Biochemist: The target is the THUMP domain-containing protein from Archaea, and the binder is a 64-residue minibinder.

Target sequence: MEEANLLVTFDPENRFEARYEVEEMLKEVGEEDPNFLCSRVHGLFQLHVDMDPKEIAKKLDSLCREDPSRFWYTYHWIPVEKWCSSTIEEMSRIVKEFAGRIQPEERWRMRIDKRLYEKYHTQELIEELTKHVDRPKVDLENPNKTIRIEIIGERAGLSLLKPREHFSVNDVKDEVLTTKK

Starting binder sequence: NKEEELIKLLKEAQKKKKISDRLVAFYEHFLANEDDDDDDPDFKAEREAFIERAIEFFKKILAQ

Backbone model:
């Protein structure tokens, strides 16, 4: 079974328009045959793409800055590097690996989003999982790297992301409008 | 068959220039992709509801 390496959020009411936008924008950056995987989460596409999803996110960020009117139906485009079960033990294993990819001088943070998951509150998860990151420079506002965790029921998708490797459509649109004023 | 009705209305709206080429491309793409999300239990119902709303939309713009 293929695993998703790119997640895209959207308003569930616009599912068909959002899917078309995803297909058209991926084609624009050179990903012509994305694989939409089964998703039981409303408002979330789970995709497998052949191109590096981090490069896709950066290219789409650039397209949106050049012409924000190209994005109408999608909200967040989030690369995923690894999947595991959503247990503390399994997520901790991957967080330890990612911590090794954070240099001592780099600023970092953790971000966790949960769907179909009731076992722990987000703050409890952050407290338990950050114990495994032996890096002193935590910066919630201006990190060099973000440990991003997307929990979906009994599975968790994890990535270590630099700025703009998560593409937030509305954040980019807001930045463009503010700059051009 | 509601899909056949939507196709007929789409072509009429296009012929009378009541919709943009971008919207035509979207609806043609939508109609071509009926089966990729079969594992979603709500997909069939959502697709049928979307078709019904689209039919109502096209009837309104063609009546103007």
């Amino acid at each position: 079974m293929e695993e998703a390496n790119l997640l895209v959020t959207f308003d569930p009411e616009n599912r068909f328009e959002a899917r078309y936008e995803v297909e058209e924008m991926l084609k624009e950056v050179g990903e012509e045959d994305p694989n939409f995987l089964c998703s039981r989460v409303h408002g979330l596409f789970q995709l497998h793409v052949d191109m590096d999803p981090k490069e896709i996110a950066k290219k789409l960020d650039s397209l949106c800055r050049e012409d924000p009117s190209r994005f109408w139906y999608t909200y967040h485009w989030i690369p995923v590097e690894k999947w595991c079960s959503s247990t503390i033990e399994e997520m901790s294993r991957i967080v330890k690996e990612f911590a090794g990819r954070i240099q001592p001088e780099e600023r970092w943070r953790m971000r966790i989003d949960k769907r179909l998951y009731e076992k722990y509150h987000t703050q409890e998860l952050i407290e338990e999982l950050t114990k495994h990151v032996d890096r002193p420079k935590v910066d919630l506002e201006n990190p060099n790297k973000t440990i991003r965790i997307e929990i979906i029921g009994e599975r968790a998708g994890l990535s270590l992301l630099k700025p703009r490797e998560h593409f937030s459509v509305n954040d980019v649109k807001d930045e463009v409008l503010t700059t051009k004023k | 068959n509601k899909e056949e009705e939507l196709i007929k209305l789409l072509k009429e709206a296009q012929k009378k220039k009541k919709i943009s080429d971008r919207l035509v491309a979207f609806y043609e793409h939508f109609l071509a992709n009926e089966d990729d999300d079969d594992d979603d239990p709500d997909f069939k119902a959502e697709r049928e509801a979307f078709i019904e709303r689209a039919i109502e939309f096209f009837k309104k713009i063609l009546a103007q």

Every structure and every effect on binding discussed here is a modelled estimate, and none has been tested in the laboratory. Trial 1 is D37Q, in the binder's loop between helices 2 and 3. What does Asp37 do there, and how does the mutation fare against the starting design?

Structural biologist: Asp37 forms a salt bridge with the target's Arg15. The mutation is predicted to be tolerated, with binding about level, so the starting design remains the running best. Gln37 makes no lasting contact with the target. The likely reason is that the binder's Asp40 and Glu46 also pair with Arg15, so one acid can be spared when a polar residue replaces it.

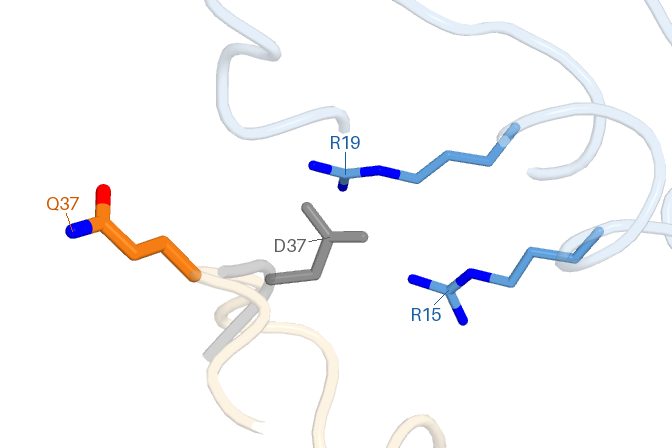
Close-up of D37Q near the target's Arg15 and Arg19, with the old side chain in gray, the new one in orange and the target's residues in blue. Dashes in these pictures mark polar contacts in a single prediction; the description keeps to bonds found in a majority of the models.

Biochemist: Trial 2 is E46W, on helix 3. Glu46 also holds the target's Arg15 through a salt bridge. What happens when tryptophan takes its place?

Structural biologist: Measured against the running best, this one is predicted to be damaging, and it is not kept. The model no longer settles on a dependable docked arrangement, so Trp46 has no contacts worth reading. Presumably the loss of a negative charge facing an arginine matters, since tryptophan's large, neutral ring cannot replace it.

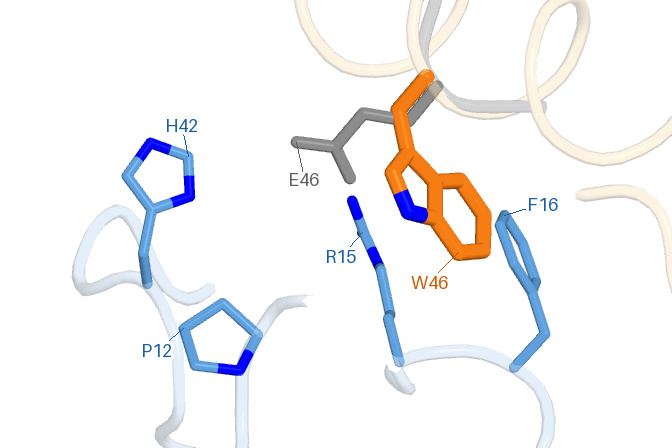
Close-up of E46W laid onto the earlier design's pose, with the target's Pro12, Arg15, Phe16 and His42.

Biochemist: Trial 3 changes two acids together, D40N in the loop and E46I on helix 3. Each old side chain forms a salt bridge with the target's Arg15.

Structural biologist: The pair is predicted to be damaging, and the starting design stays the running best. Again the docking is uncertain, and neither Asn40 nor Ile46 can be assigned a contact. Both replacements are uncharged, so weaker attraction to Arg15 is a fair inference, but the trial cannot divide the blame between them.

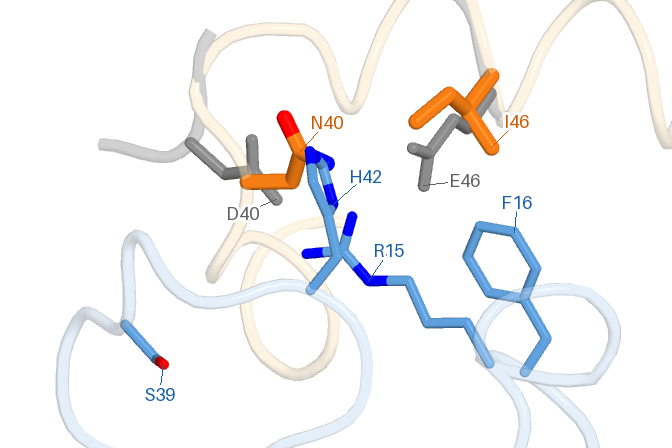
Close-up of D40N and E46I laid onto the earlier design's pose, with the target's Arg15, Phe16, Ser39 and His42.

Biochemist: Trial 4 returns to the loop with D37L. Asp37 still has its salt bridge with the target's Arg15 in the running best. Does leucine behave like glutamine did?

Structural biologist: No. D37L is predicted to be damaging and is set aside. The model offers no trustworthy placement for Leu37. Both leucine and glutamine give up the charge, yet only glutamine is tolerated, so the difference probably lies in polarity: a greasy side chain seems a poor fit beside the target's arginines.

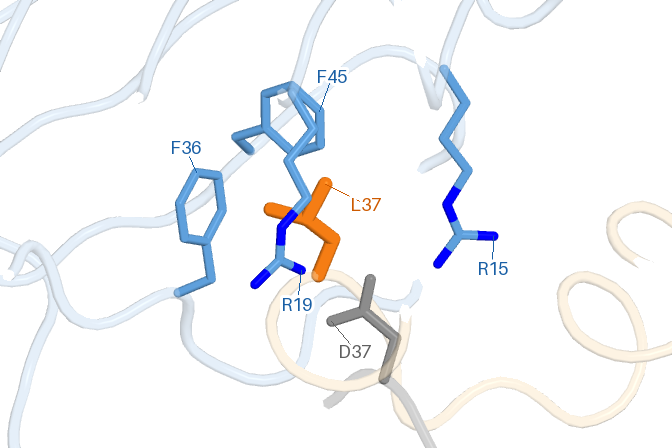
Close-up of D37L laid onto the earlier design's pose, with the target's Arg15, Arg19, Phe36 and Phe45.

Biochemist: Trial 5 combines F30Y on helix 2, D37M in the loop and F43Y on helix 3. Phe30 rests against the target's Phe16, Asp37 pairs with Arg15, and Phe43 lies against both of those target residues.

Structural biologist: Together they are predicted to be damaging, so none is carried forward. The interface is too poorly defined to read contacts for the new residues. Methionine, like leucine, removes the charge and the polarity at position 37, which may contribute, but the two tyrosines changed at the same time and no single mutation can be held responsible.

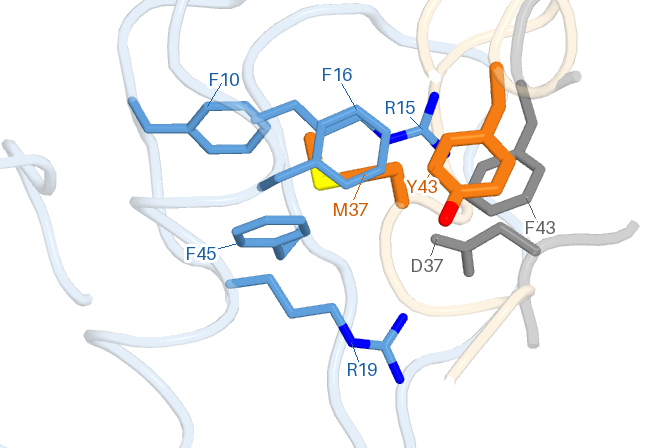
Close-up of D37M and F43Y laid onto the earlier design's pose, with the target's Phe10, Arg15, Phe16, Arg19 and Phe45.

Biochemist: Trial 6 stays in the loop with D36M and D38G. Asp36 has a salt bridge with the target's Arg19, while Asp38 has no lasting contact.

Structural biologist: This pair is predicted to be advantageous, and both mutations enter the running best. Met36 lies against Arg19, and its backbone hydrogen-bonds to that same residue. Gly38 still touches nothing, while the binder's Glu46 now also rests against the target's Phe16. Methionine can plausibly lie along the carbon-rich part of an arginine side chain, though the share owed to D38G is unknown.

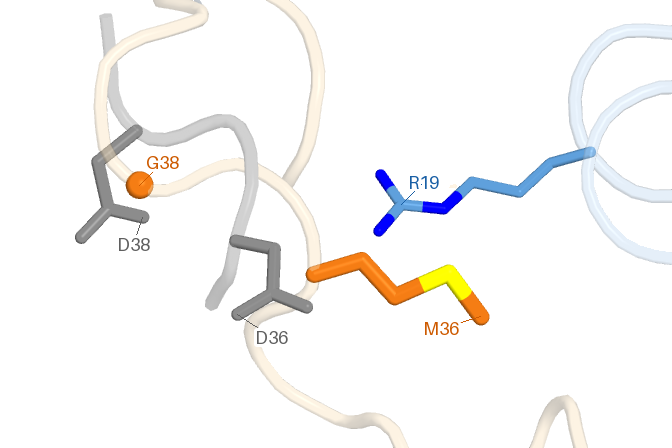
Close-up of D36M and D38G, with the target's Arg19.

Biochemist: On that new background, trial 7 makes A25P and F26M on helix 2 and E46K on helix 3. Ala25 only grazes the target's Tyr20. Phe26 sits against Phe16, Glu17 and Tyr20, and Glu46 reaches Arg15 and Phe16.

Structural biologist: The combination is predicted to be severely damaging, and the running best is unchanged. No reliable contacts remain to describe. Lysine at position 46 would set positive charge against Arg15, proline tends to disrupt helices, and methionine lacks phenylalanine's ring. Any of these could contribute, and the trial doesn't separate them.

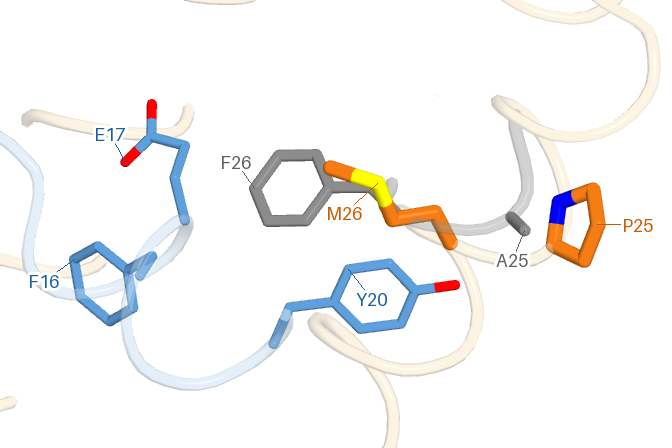
Close-up of A25P and F26M laid onto the earlier design's pose, with the target's Phe16, Glu17 and Tyr20.

Biochemist: Trial 8 replaces two aromatic residues of helix 2, with F26L and F30V. Phe26 covers the target's Phe16, Glu17 and Tyr20, and Phe30 covers Phe16.

Structural biologist: Relative to the running best, the double mutation is predicted to be damaging. Neither Leu26 nor Val30 has a dependable position against the target. Both are still hydrophobic but smaller and without rings, so lost aromatic surface against Phe16 and Tyr20 is the likely cause, shared in unknown proportion.

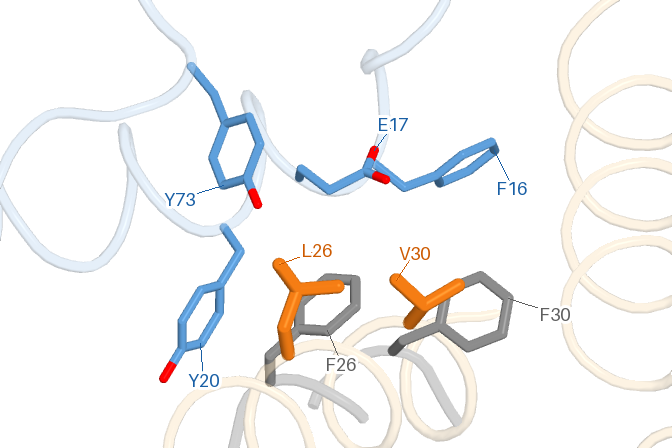
Close-up of F26L and F30V, with the target's Phe16, Glu17, Tyr20 and Tyr73.

Biochemist: Trial 9 is A25K with F26M, again on helix 2. Ala25 has only its slight touch on the target's Tyr20, and Phe26 has its contacts with Phe16, Glu17 and Tyr20.

Structural biologist: That is predicted to be severely damaging, and the running best stands. The modelled complex gives no firm contacts for Lys25 or Met26. Phe26 is much the more engaged of the old residues, so losing its ring is the more likely problem, but Ala25 changed too and the effect can't be pinned on one position.

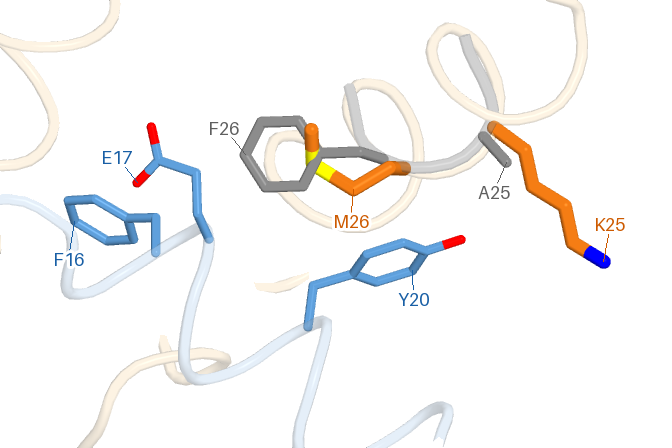
Close-up of A25K and F26M laid onto the earlier design's pose, with the target's Phe16, Glu17 and Tyr20.

Biochemist: Trial 10 spreads out, with R22M on helix 2, D40E in the loop and F50Y on helix 3. Arg22 makes a marginal contact with the target's Ser69 and Arg70, Asp40 pairs with Arg15, and Phe50 lies on Phe16 and Glu17.

Structural biologist: The set is predicted to be severely damaging and is dropped. No contact of the new residues can be trusted. D40E even keeps its negative charge, so charge loss at that position is no explanation. The contacts do not show which mutation does the harm.

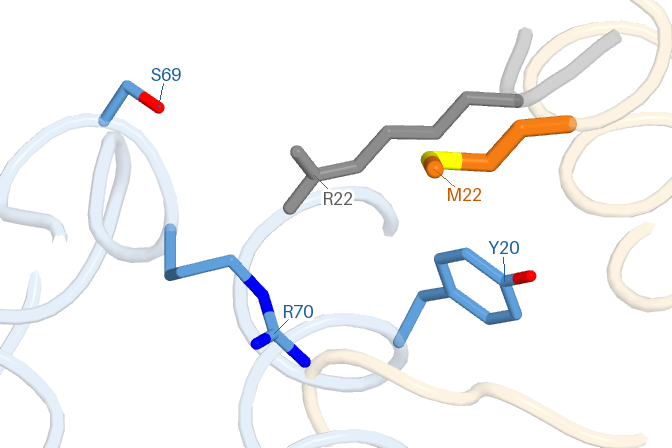
Close-up of R22M laid onto the earlier design's pose, with the target's Tyr20, Ser69 and Arg70.

Biochemist: Trial 11 is A32K on helix 2 plus F43Y on helix 3. Ala32 has no lasting contact, and Phe43 sits on the target's Arg15 and Phe16.

Structural biologist: These are predicted to be tolerated, leaving binding about where it was, so the running best does not change. Tyr43 keeps the contacts of Phe43, Lys32 stays free of the target, and the binder's Met36 also reaches Phe16. Tyrosine retains the aromatic ring, which probably explains why so little shifts.

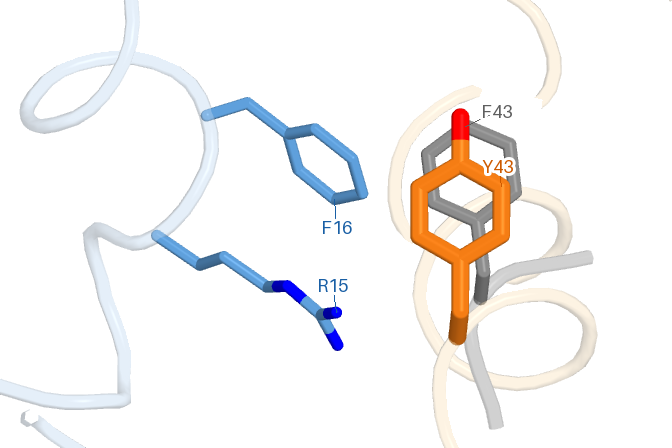
Close-up of F43Y, with the target's Arg15 and Phe16.

Biochemist: Trial 12 alters neighbours in the loop, D39G and D40Y. Asp39 lies against the target's Cys38, and Asp40 forms its salt bridge with Arg15.

Structural biologist: The two are predicted to be damaging, and neither is retained. The pose is not dependable enough to place Gly39 or Tyr40. Removing two negative charges near a basic residue could weaken the attraction, though the separate effects remain unknown.

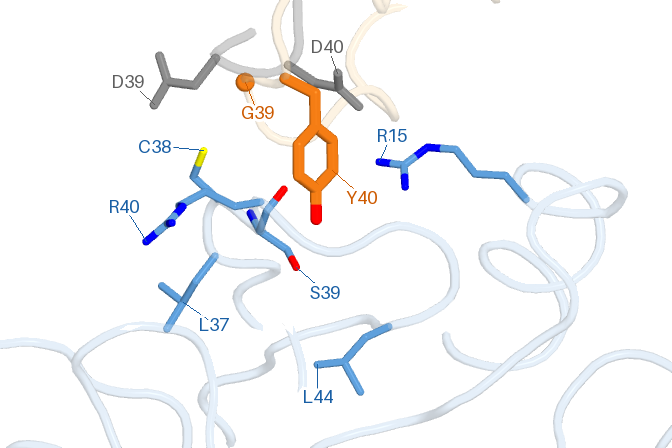
Close-up of D39G and D40Y, with the target's Arg15, Leu37, Cys38, Ser39, Arg40 and Leu44.

Biochemist: Trial 13 tests M36Q alone. In the running best, Met36 lies against the target's Arg19 and hydrogen-bonds to it through its backbone.

Structural biologist: It is predicted to be tolerated, neither helping nor hurting noticeably, so Met36 stays. Gln36 still lies against Arg19, but the backbone hydrogen bond is gone. Glutamine is also uncharged and of similar length, which may be enough to preserve the contact.

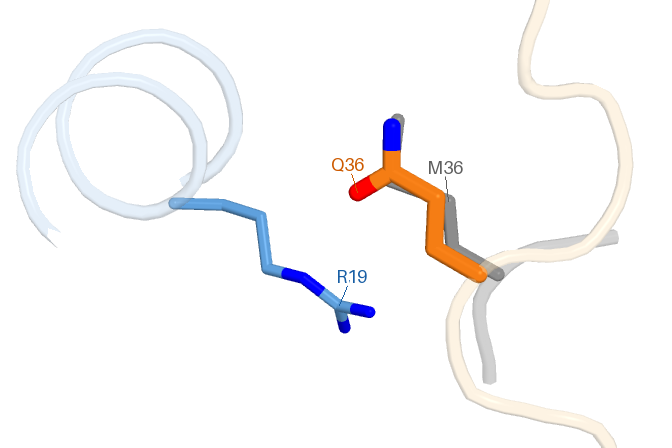
Close-up of M36Q, with the target's Arg19.

Biochemist: Trial 14 joins H29W on helix 2, E34P in the loop and K60E on helix 3. His29 touches the target's Tyr20 and hydrogen-bonds to Glu23. Glu34 and Lys60 have no steady contact.

Structural biologist: The trio is predicted to be strongly advantageous, and all three mutations join the running best. Trp29 keeps the hydrogen bond to Glu23 and now spreads over Arg19, Tyr20 and Glu23. Its larger aromatic surface is the likeliest source of the gain. Pro34 and Glu60 still touch nothing, but an indirect contribution can't be excluded.

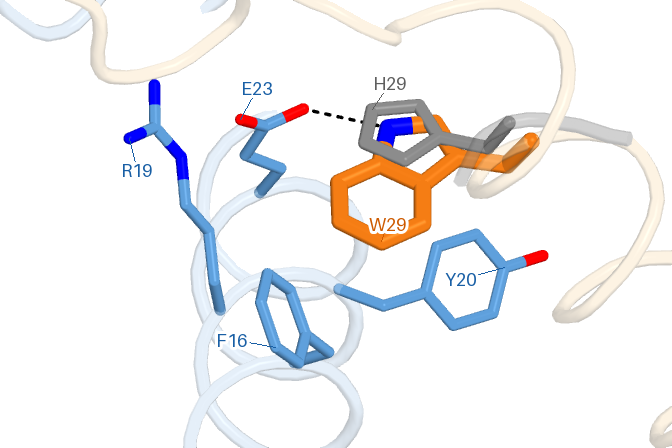
Close-up of H29W, with the target's Phe16, Arg19, Tyr20 and Glu23.

Biochemist: Trial 15 is F26W on helix 2 with D40K in the loop. Phe26 still covers the target's Phe16, Glu17 and Tyr20, and Asp40 still pairs with Arg15. Can a second tryptophan help?

Structural biologist: Not in this pairing, which is predicted to be severely damaging and goes no further. Contacts for Trp26 and Lys40 cannot be assigned. Lysine would put positive charge near Arg15, a plausible source of repulsion, but tryptophan's extra bulk at position 26 may matter as well.

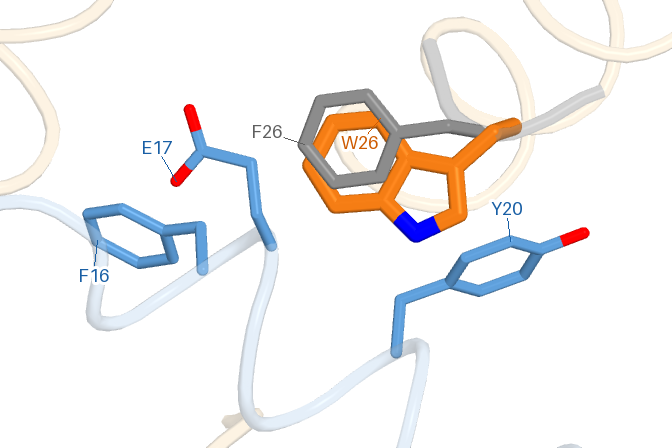
Close-up of F26W laid onto the earlier design's pose, with the target's Phe16, Glu17 and Tyr20.

Biochemist: Trial 16 is a single mutation on helix 3, F43L. In the running best, Phe43 rests on the target's Phe16.

Structural biologist: F43L is predicted to be advantageous and becomes part of the running best. The contacts don't explain it: Leu43 makes only a faint contact with Arg15, and the binder's Asp40 loses its salt bridge to that residue. All that can be said is that position 43 does not seem to need an aromatic ring.

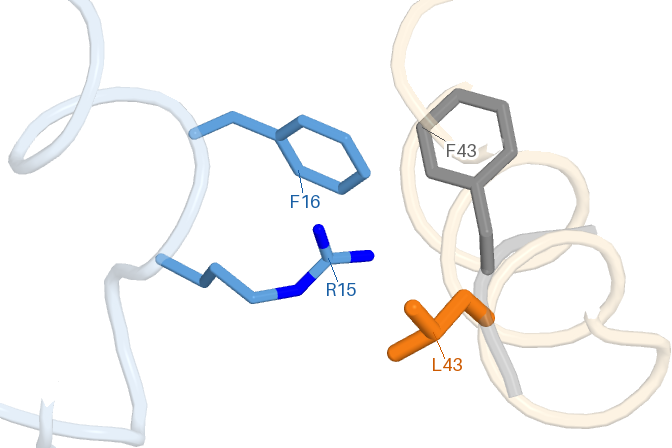
Close-up of F43L, with the target's Arg15 and Phe16.

Biochemist: Trial 17 takes F30L on helix 2 with E46K and R47N on helix 3. Phe30 and Arg47 both lie against the target's Phe16, and Glu46 pairs with Arg15.

Structural biologist: This combination is predicted to be severely damaging, and the running best is left as it was. The new residues have no credible contacts. Reversing the charge at position 46, opposite Arg15, is a plausible contributor, but the lost ring at 30 and the shorter side chain at 47 are not ruled out.

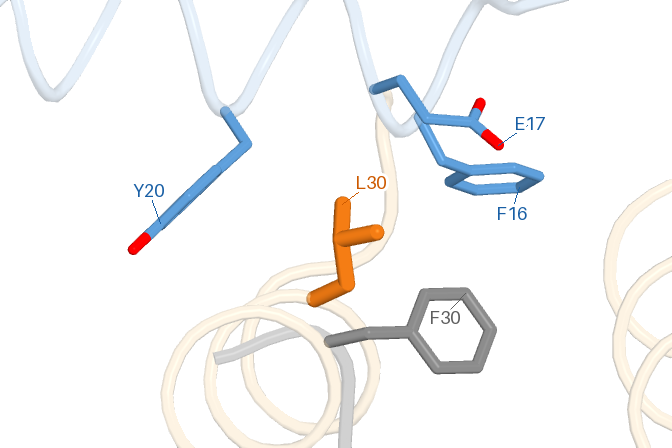
Close-up of F30L laid onto the earlier design's pose, with the target's Phe16, Glu17 and Tyr20.

Biochemist: So which design finishes as the overall best?

Structural biologist: The one from trial 16, carrying D36M, D38G, H29W, E34P, K60E and F43L. Its predicted binding is far better than that of the starting design.

Final binder sequence: NKEEELIKLLKEAQKKKKISDRLVAFYEWFLANPDMDGDDPDLKAEREAFIERAIEFFKEILAQ

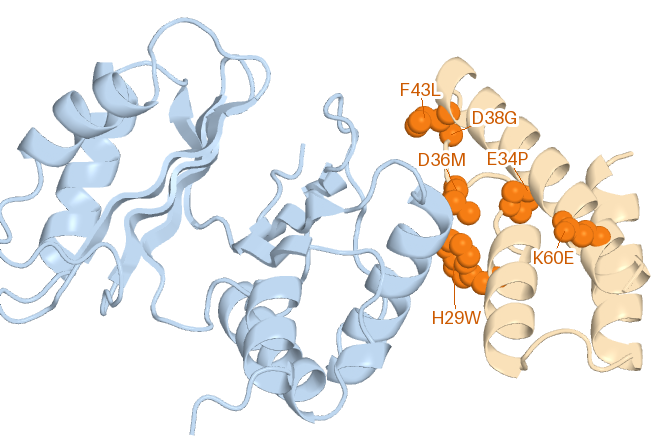
The whole final complex, with the target in pale blue, the binder in pale orange and the side chains that differ from the start as orange spheres.

Biochemist: What does this target want from a binder?

Structural biologist: The predictions favor an aromatic face on helix 2 set against the target's Phe16 and Tyr20. Phenylalanine is the best choice tried at positions 26 and 30, and every replacement there accompanies a loss, though always alongside other mutations. Tryptophan at 29 is favored for its reach across Arg19, Tyr20 and Glu23. On helix 3, Phe50 and Arg47 support the contact with Phe16, and their only replacements fall in damaging combinations.

Biochemist: And around the target's arginines?

Structural biologist: Arg15 favors acidic partners. Glu46 is the clearest case, since E46W is damaging by itself. Position 37 accepts aspartate or glutamine but not leucine. Asp40 is less certain: all its replacements come in damaging combinations, yet the final design does without its salt bridge. Beside Arg19, methionine or glutamine serves at position 36. Position 43 is more forgiving, with leucine favored and tyrosine tolerated in one pairing. What the predictions advise against is trimming the rings at 26 and 30, putting a greasy residue at 37, or giving up the negative charge at 46.